A flat, greasy protein surface can be covered with greasy side chains. A heavily charged one can be matched, plus to minus. The site here is harder because it is both: a helical surface where oily side chains sit among lysines, arginines and acids, so a binder has to bury the oil without leaving any charge badly partnered. The target is ATP synthase subunit delta from Halanaerobium, part of the stalk that helps hold the two halves of the ATP-making machine together. The binder is a 69-residue helical minibinder. Structures and binding outcomes alike were computed by a model scoring predicted interfaces; nothing was measured.

Target sequence: MKNEVASKYSRALFALGKDHENLLELKDSLAEFWQLVLENEDLNQLLFHQRIMPADKKRTLNEIFAEELSDDILHFLFILIDKRREFFLESIIKEFNNLVDDAESILHVKVTSAVELDDSILAKLKEKLNSLLDYNIKIENKIDEEIIAGIVLKIEDYIIDGSLRNGLSSLEQKLKSIPVSKLGVN

Starting binder sequence: SEEEEVLSKFTEEEMQKLYDLMVAAEEDPDKQDEAYDLLEELVEEKGLEGMMNDYEIMKLMIALMDKMQ

Predicted structure:
Amino acid sequence: MKNEVASKYSRALFALGKDHENLLELKDSLAEFWQLVLENEDLNQLLFHQRIMPADKKRTLNEIFAEELSDDILHFLFILIDKRREFFLESIIKEFNNLVDDAESILHVKVTSAVELDDSILAKLKEKLNSLLDYNIKIENKIDEEIIAGIVLKIEDYIIDGSLRNGLSSLEQKLKSIPVSKLGVN
Amino acid sequence: SEEEEVLSKFTEEEMQKLYDLMVAAEEDPDKQDEAYDLLEELVEEKGLEGMMNDYEIMKLMIALMDKMQ
């Protein structure tokens, strides 16, 4: 699904973040800001209420966030407010996050296991995947008691069903068989 | 608006080239870099770089996309 408004604004913020070399900072700050909007009724009303004039929205946001948010994010929010595009903010953030993840070579890996994996095992898996795939790996561990043994990795469209019998060695061999060129295509 | 006054200093050919690069950027991310580089070059050629910080450049590109759409 393409949202022309979301695409226009997310790409503009992405260009700014590339130029300022702070894409990851912008992603994290926007995620935190959006969470505040979802959890705080007054902030939600401030941002989305149609009867509040843009100048009043911007003044109040600046009073609250001038020291909490970077100038890049504040100015971006002010542009949205001036253009009456506040309602697209969630879609803009989603598309911006995808652009940042692509640019930073972040690869999301879903790890399904019968029991919760401890942090030591997850760290070793992340390190192995980083080394083999040349991507910055972000792991999400999910528990599925119906798995008989071992772990299942989902990387994009690839599913790798492995066991932990010999640790990570068997998994390493299966990962080497994945065509790396297909991991970046969505 | 200020963006429309700045855009009035651009030729139709210049605006169309910027727009075409941004549309192409949907399939080729390098085209977006080219579009912003071109916009910054045009701003400099027109003597506007002292009046246009990075936020004004962002606003200008958004306004151009709105105008040409």
């Amino acid at each position: 699904m393409k949202n022309e408004v979301a695409s226009k604004y997310s790409r503009a913020l992405f260009a700014l973040g590339k130029d300022h070399e702070n894409l990851l900072e912008l992603k994290d700050s926007l995620a935190e800001f959006w969470q505040l909007v979802l959890e705080n009724e007054d902030l939600n009303q401030l941002l989305f209420h149609q009867r509040i004039m843009p100048a009043d929205k911007k003044r109040t946001l600046n009073e609250i966030f001038a020291e909490e948010l970077s100038d890049d994010i504040l100015h971006f929010l002010f542009i949205l407010i001036d253009k009456r595009r506040e309602f697209f903010l969630e879609s803009i953030i989603k598309e911006f996050n995808n652009l940042v993840d692509d640019a930073e070579s972040i690869l999301h890996v879903k790890v399904t296991s019968a029991v919760e994996l401890d942090d030591s095992i997850l760290a070793k898996l992340k390190e192995k995947l980083n080394s083999l795939l040349d991507y910055n790996i972000k792991i999400e561990n999910k528990i599925d008691e119906e798995i008989i043994a071992g772990i299942v990795l989902k990387i994009e469209d690839y599913i790798i069903d492995g066991s932990l019998r010999n640790g990570l060695s068997s998994l390493e061999q299966k990962l080497k068989s994945i065509p790396v060129s297909k991991l970046g295509v969505n | 608006s200020e963006e429309e006054e700045v855009l009035s200093k651009f030729t139709e050919e210049e605006m169309q080239k910027l727009y075409d690069l941004m549309v192409a950027a949907e399939e080729d991310p390098d085209k977006q870099d080219e579009a912003y580089d071109l916009l910054e070059e045009l701003v400099e050629e027109k003597g506007l770089e002292g009046m246009m910080n990075d936020y004004e450049i962002m606003k200008l590109m958004i306004a151009l996309m709105d105008k040409m759409q």

In the starting model, binder helix 4 did most of the greasy work. Y55 lay against target L16, D71, D72 and H75, M58 covered A12, L16, F76 and I79, and I62 sat on Y9 and A12. Helix 3 ran past a more polar strip containing target R11, A15, K18 and D19.

The first mutant carried one swap, Y55->E. It was predicted to lose affinity for the target, so the parent sequence stayed. Y55 had packed on L16, D71, D72 and H75 and hydrogen-bonded to D72. The model found no settled placement for E55. A likely reason is the loss of the aromatic ring, made worse by putting an acid beside two target acids.

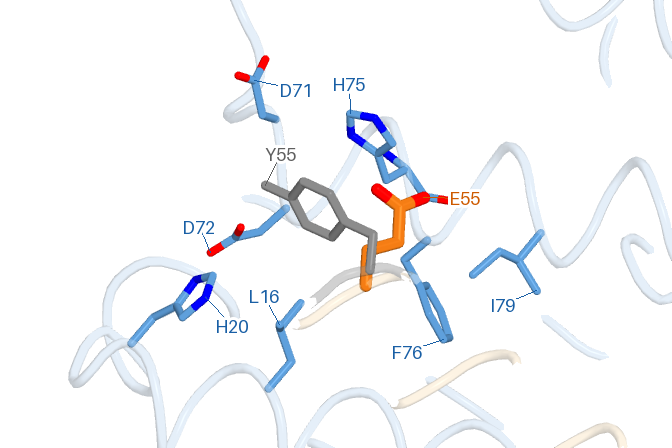
Y55->E on binder helix 4, laid onto the earlier pose, with the old side chain gray, the new one orange and target residues including L16, D71, D72 and H75 blue. Throughout, dashed lines are the polar contacts of just the one model drawn; only those that persist from model to model count as bonds in the text.

The next mutant paired Y36->R on helix 3 with D54->P on helix 4. Together they appeared detrimental to predicted binding, and neither was kept. Y36 had rested on target A15, while D54 touched and hydrogen-bonded to H20. No reliable pose came back for the pair. Proline's side chain cannot make D54's hydrogen bond, which may have contributed, but the two effects can't be separated.

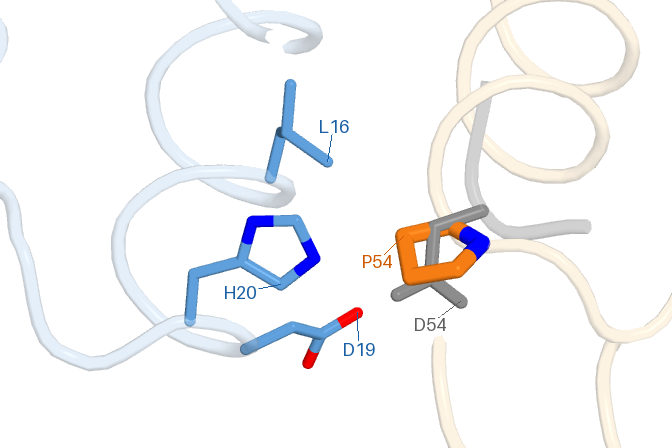
D54->P on binder helix 4, near target L16, D19 and H20.

Then came E40->K, on helix 3. Once it was introduced, the binder became a tighter binder by prediction, and K40 joined the parent sequence. E40 had sat near target D19, acid facing acid. K40 packed on D19 and formed a salt bridge with it. Swapping a repulsion for an attraction is the probable gain, and it came despite the loss of D33's salt bridge with target K18 and a hydrogen bond from Q32 to the backbone of R11.

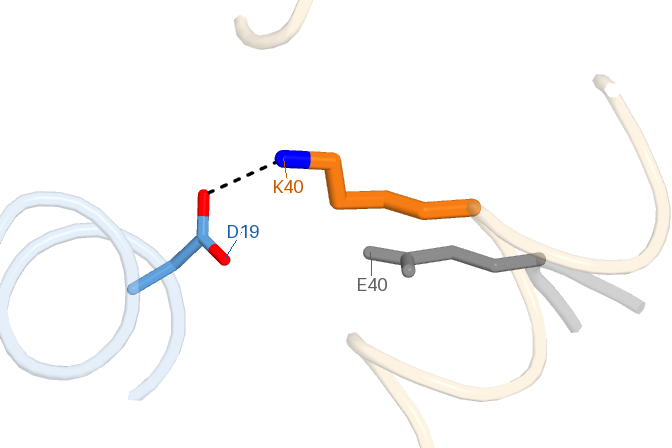
E40->K on binder helix 3, facing target D19.

Q32->F tested a neighbor on the same helix. Regarding the target, this mutant was predicted to be a far worse binder than the parent sequence, and it was dropped. Q32 packed on target R11 and hydrogen-bonded to it; F32 had no dependable placement. Phenylalanine's side chain can't hydrogen-bond, so the lost polar contact with R11 probably mattered.

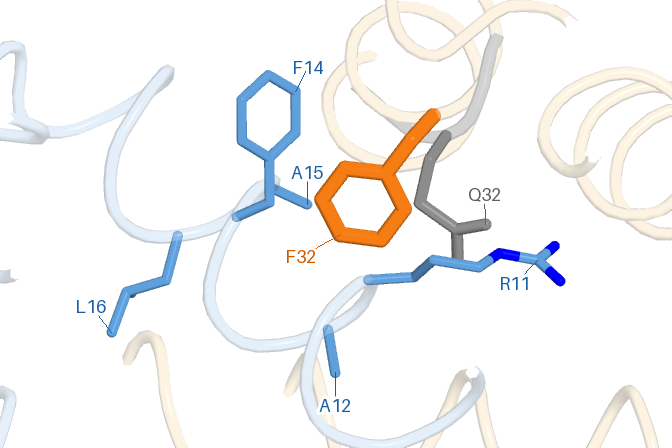
Q32->F on binder helix 3, laid onto the earlier pose, near target R11, A12, F14, A15 and L16.

A triple mutant followed: E26->D on helix 2, Y36->N on helix 3 and I62->A on helix 4. The predicted binding verdict was much worsened, and the parent sequence stood. E26 had only grazed target R11, but Y36 packed on A15, L16 and D19, and I62 on Y9 and A12. The model couldn't settle the mutant's pose. Two of the swaps trimmed side chains that covered the target, a plausible cause, though no single swap can be blamed.

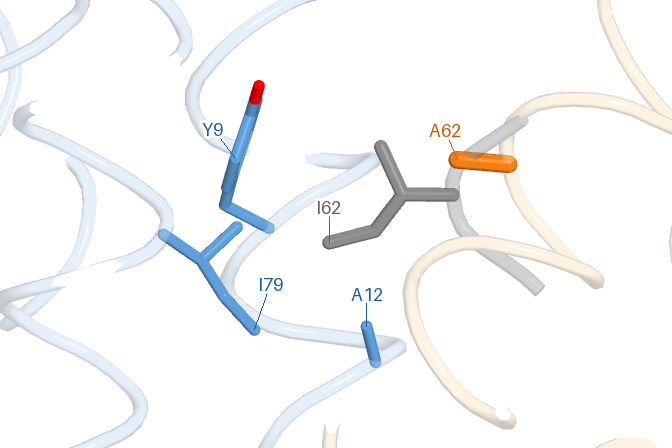
I62->A on binder helix 4, laid onto the earlier pose, near target Y9, A12 and I79.

Another triple mutant combined A25->S on helix 2, D37->M on helix 3 and L48->F in a loop. Here the set raised predicted binding, and all three swaps were carried forward. S25 gained a hydrogen bond to target R11, where A25 had made only slight contact. M37 removed an acid that had sat near target D19. Position 48 had no steady target contact before or after. The new polar contact and the relieved repulsion both fit the gain, but their shares are unknown.

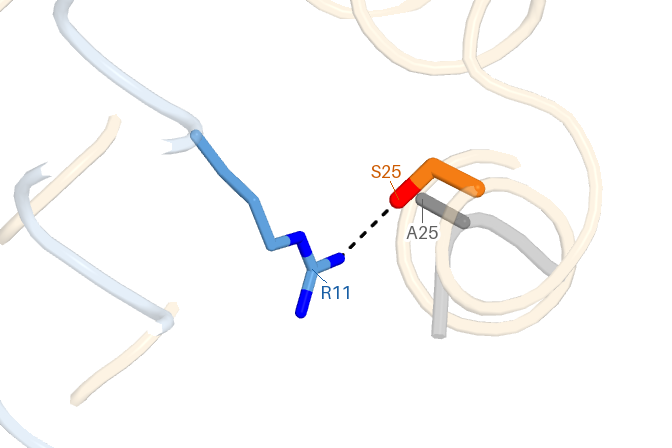
A25->S on binder helix 2, beside target R11.

The next set was E26->D, D54->E and I62->V. This mutant was predicted to lose a great deal of affinity for the target, and the parent sequence was unchanged. D54 had packed on H20 and hydrogen-bonded to it, while I62 covered Y9 and A12. No trustworthy pose emerged. All three swaps were conservative in chemistry, so the size of the drop is hard to explain from contacts.

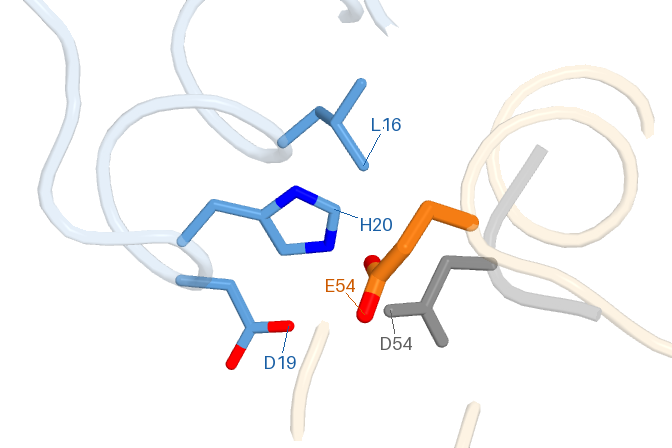
D54->E on binder helix 4, laid onto the earlier pose, near target L16, D19 and H20.

Q69->D changed the binder's last residue. The swap appeared detrimental to predicted binding and was not kept. Q69 had packed on target K8. D69 formed a salt bridge with K8 but also came near E4, another acid. That repulsion may have cost more than the salt bridge gave.

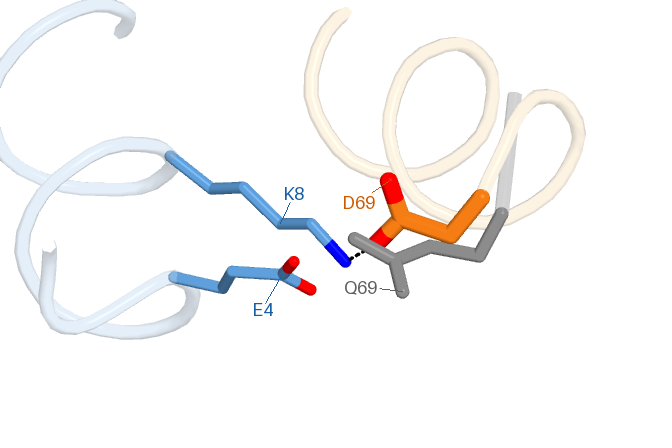
Q69->D at the binder's C-terminal end, near target E4 and K8.

M37->K and Q69->Y came as a pair. Once they were introduced, the binder became a weaker one by prediction, so M37 and Q69 stayed. K37 touched target D19 only lightly, much as M37 had, and Y69 still packed on K8. Elsewhere, Y55 lost its hydrogen bond to the backbone of D72. The local contacts don't offer a clear reason for the drop.

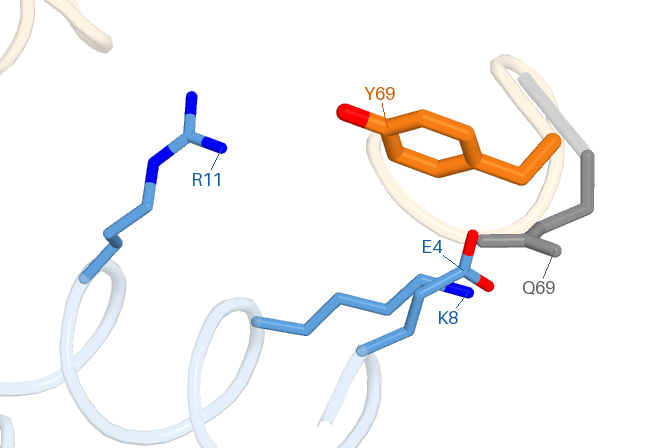
Q69->Y at the binder's C-terminal end, near target E4, K8 and R11.

Y55->N returned to the tyrosine on helix 4. Regarding the target, the mutant was predicted to be a much worse binder than the parent sequence, and it was rejected. Y55 still packed on L16, D71, D72 and H75 and hydrogen-bonded to D72; N55 had no credible pose. Asparagine is polar and carries no charge, so charge repulsion isn't needed to explain the loss. The missing aromatic surface is the likelier culprit.

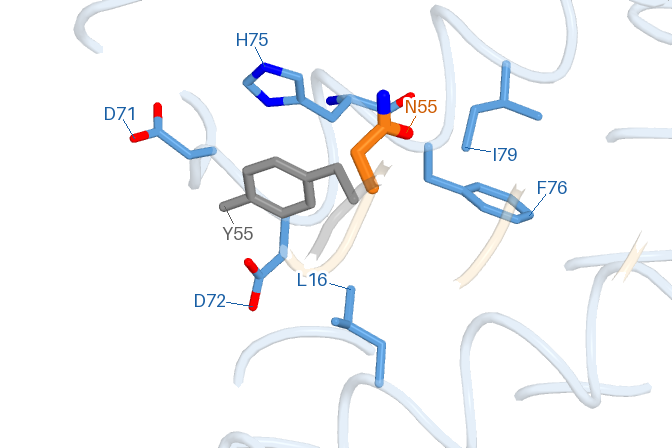
Y55->N on binder helix 4, laid onto the earlier pose, near target L16, D71, D72, H75, F76 and I79.

On helix 3, D33->F and Y36->R were swapped together. The predicted binding verdict was a large improvement, and both entered the parent sequence. D33 had made only glancing contact with A15, K18 and D19, while F33 packed on K18 and D19. R36 kept Y36's packing on A15, L16 and D19 and added a salt bridge with D19. More buried surface plus a matched charge would explain the gain, though the pair doesn't show which swap mattered more.

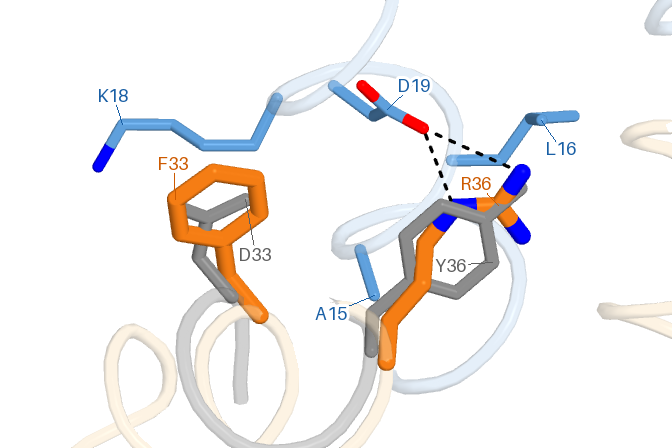
D33->F and Y36->R on binder helix 3, near target A15, L16, K18 and D19.

P29->H, D30->T and R36->F altered helix 3 at three points. Here the trio lowered predicted binding, and the parent sequence held. H29 picked up a hydrogen bond to target D102, but T30 lost D30's salt bridge with K18. F36 kept the packing on A15, L16 and D19 without R36's salt bridge to D19. The salt bridge between binder D66 and target R85 vanished too. Lost charge pairing is the simplest reading, with no one swap singled out.

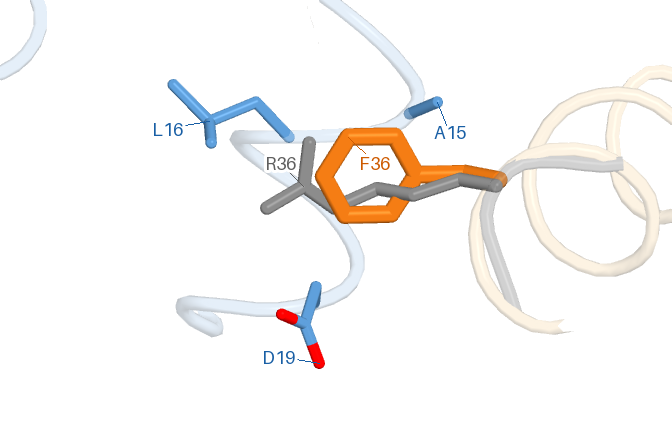
R36->F on binder helix 3, near target A15, L16 and D19.

I62->V was tried alone. The mutant was predicted to keep the affinity of the parent sequence, and with no gain to show, I62 remained. I62 packed on target Y9 and A12; V62 kept only Y9. Valine is slightly smaller but just as greasy, which probably explains why so little changed.

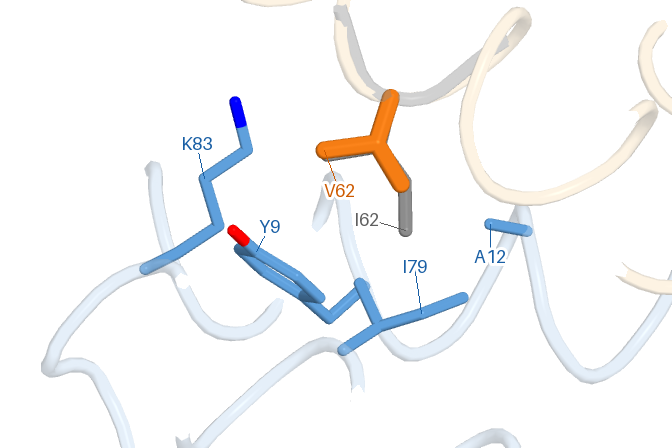
I62->V on binder helix 4, near target Y9, A12, I79 and K83.

E26->F, Q32->Y and M58->Y put three aromatics into helices 2, 3 and 4. The set appeared strongly detrimental to predicted binding, and none was kept. Q32 had held R11 by packing and a hydrogen bond, and M58 filled the patch formed by A12, L16, F76 and I79. The mutant had no firm pose. Bulky rings may have fitted poorly in these places, but the trio can't say where.

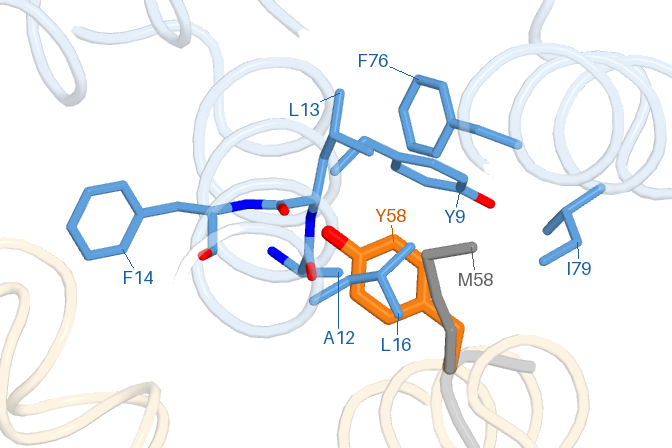
M58->Y on binder helix 4, laid onto the earlier pose, near target Y9, A12, L13, F14, L16, F76 and I79.

The next mutant joined K40->D, D54->H and Q69->K. Once they were introduced, the binder became a far weaker binder in the model's prediction, and the parent sequence was kept. K40 had a salt bridge with target D19, D54 a hydrogen bond to H20, and Q69 packing on K8. No clear pose survived. D40 would set acid against acid, and K69 lysine against lysine, so mismatched charge is a reasonable suspicion.

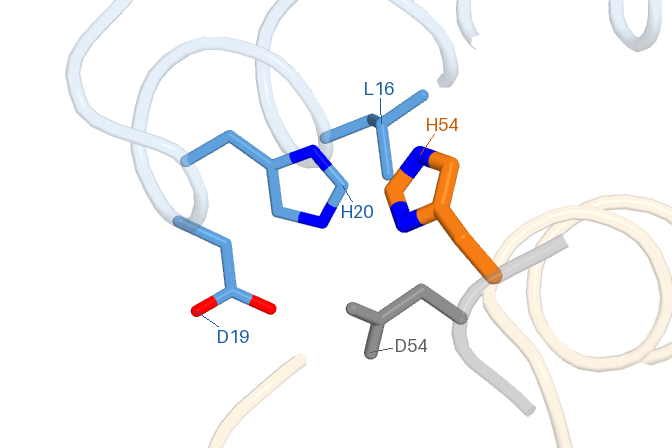
D54->H on binder helix 4, laid onto the earlier pose, near target L16, D19 and H20.

M37->E and Y55->R were tested together. Regarding the target, this mutant was predicted to be a far worse binder than the parent sequence, and it was set aside. M37 packed on D19, and Y55 on L16, D71, D72 and H75. The model had no convincing pose for the replacements. R55 brought a positive charge toward D71 and D72, yet that didn't rescue the mutant, perhaps because the ring was gone and E37 added an acid near D19.

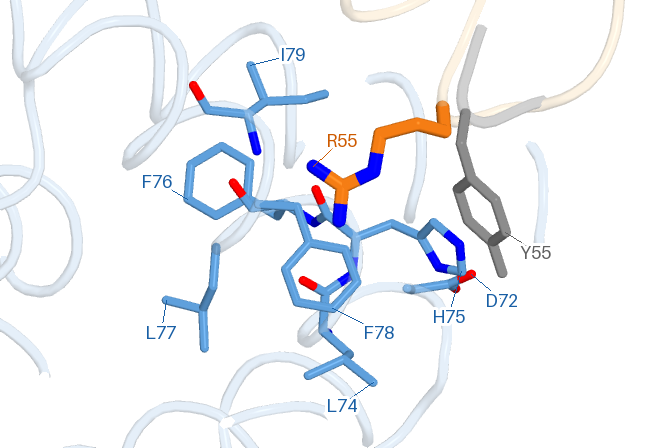
Y55->R on binder helix 4, laid onto the earlier pose, near target D72, L74, H75, F76, L77, F78 and I79.

Q32->H was a single swap on helix 3. The predicted binding verdict was worsened, so Q32 stayed. H32 still packed on target R11 but lost the hydrogen bond to it and the packing on A15. M22's backbone hydrogen bond to R11 also disappeared. Weaker polar contact around R11 fits the drop.

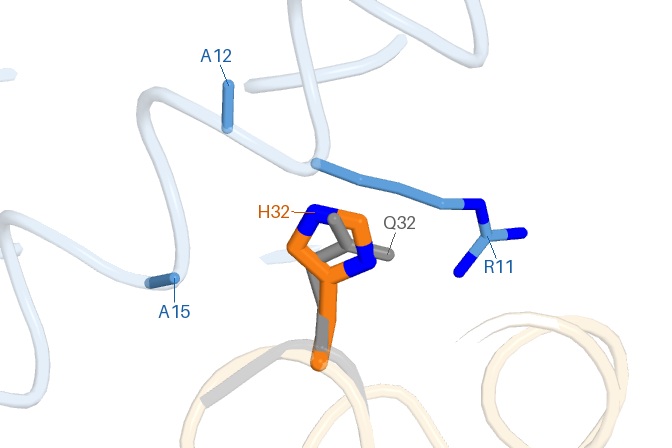
Q32->H on binder helix 3, near target R11, A12 and A15.

The best design was therefore the parent sequence left by the D33->F and Y36->R mutant. It carries six changes from the start: A25->S, D33->F, Y36->R, D37->M, E40->K and L48->F. Its predicted binding ranked far better than the starting design's.

Final binder sequence: SEEEEVLSKFTEEEMQKLYDLMVASEEDPDKQFEARMLLKELVEEKGFEGMMNDYEIMKLMIALMDKMQ

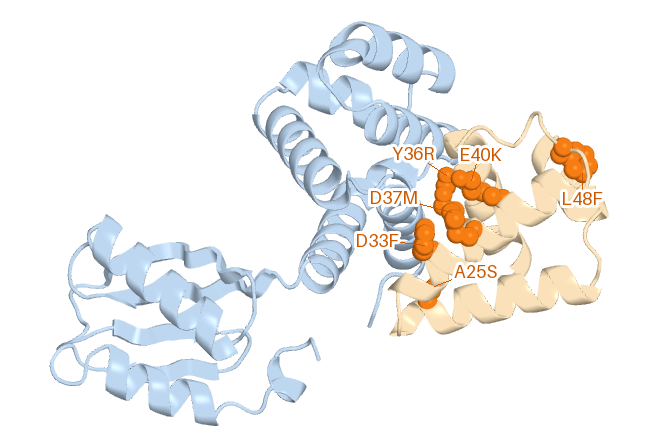
The whole final complex, target pale blue and binder pale orange, with the side chains that differ from the start shown as orange spheres.

What do the predictions favor against this target? First, a tyrosine at binder position 55, over L16, D71, D72 and H75. Acidic, neutral polar and basic replacements all fell short, although the basic one came with a second swap. Nearby, M58 and I62 cover the greasy patch. Position 62 tolerated valine when tested alone, while the losses with A62 and Y58 came in mixed sets.

Second, positive charge facing target D19. K40 is the clearest case, since it helped on its own. R36 also fits, but it arrived with F33, and an earlier mutant with R36 and P54 did poorly. Acids pointed at D19 are best avoided.

Third, a polar grip on target R11. Glutamine at position 32 outdid phenylalanine and histidine in single swaps, and S25 may help. D30 and D66 offer acids to K18 and R85, and losing those salt bridges coincided with a weaker prediction.

Keep D54 by H20 and Q69 by K8 as well, with some doubt: every swap at 54 came in a set, and only Q69->D was tested alone. The broad recipe is to keep the aromatic and greasy core on helix 4, then match the charges around it one by one.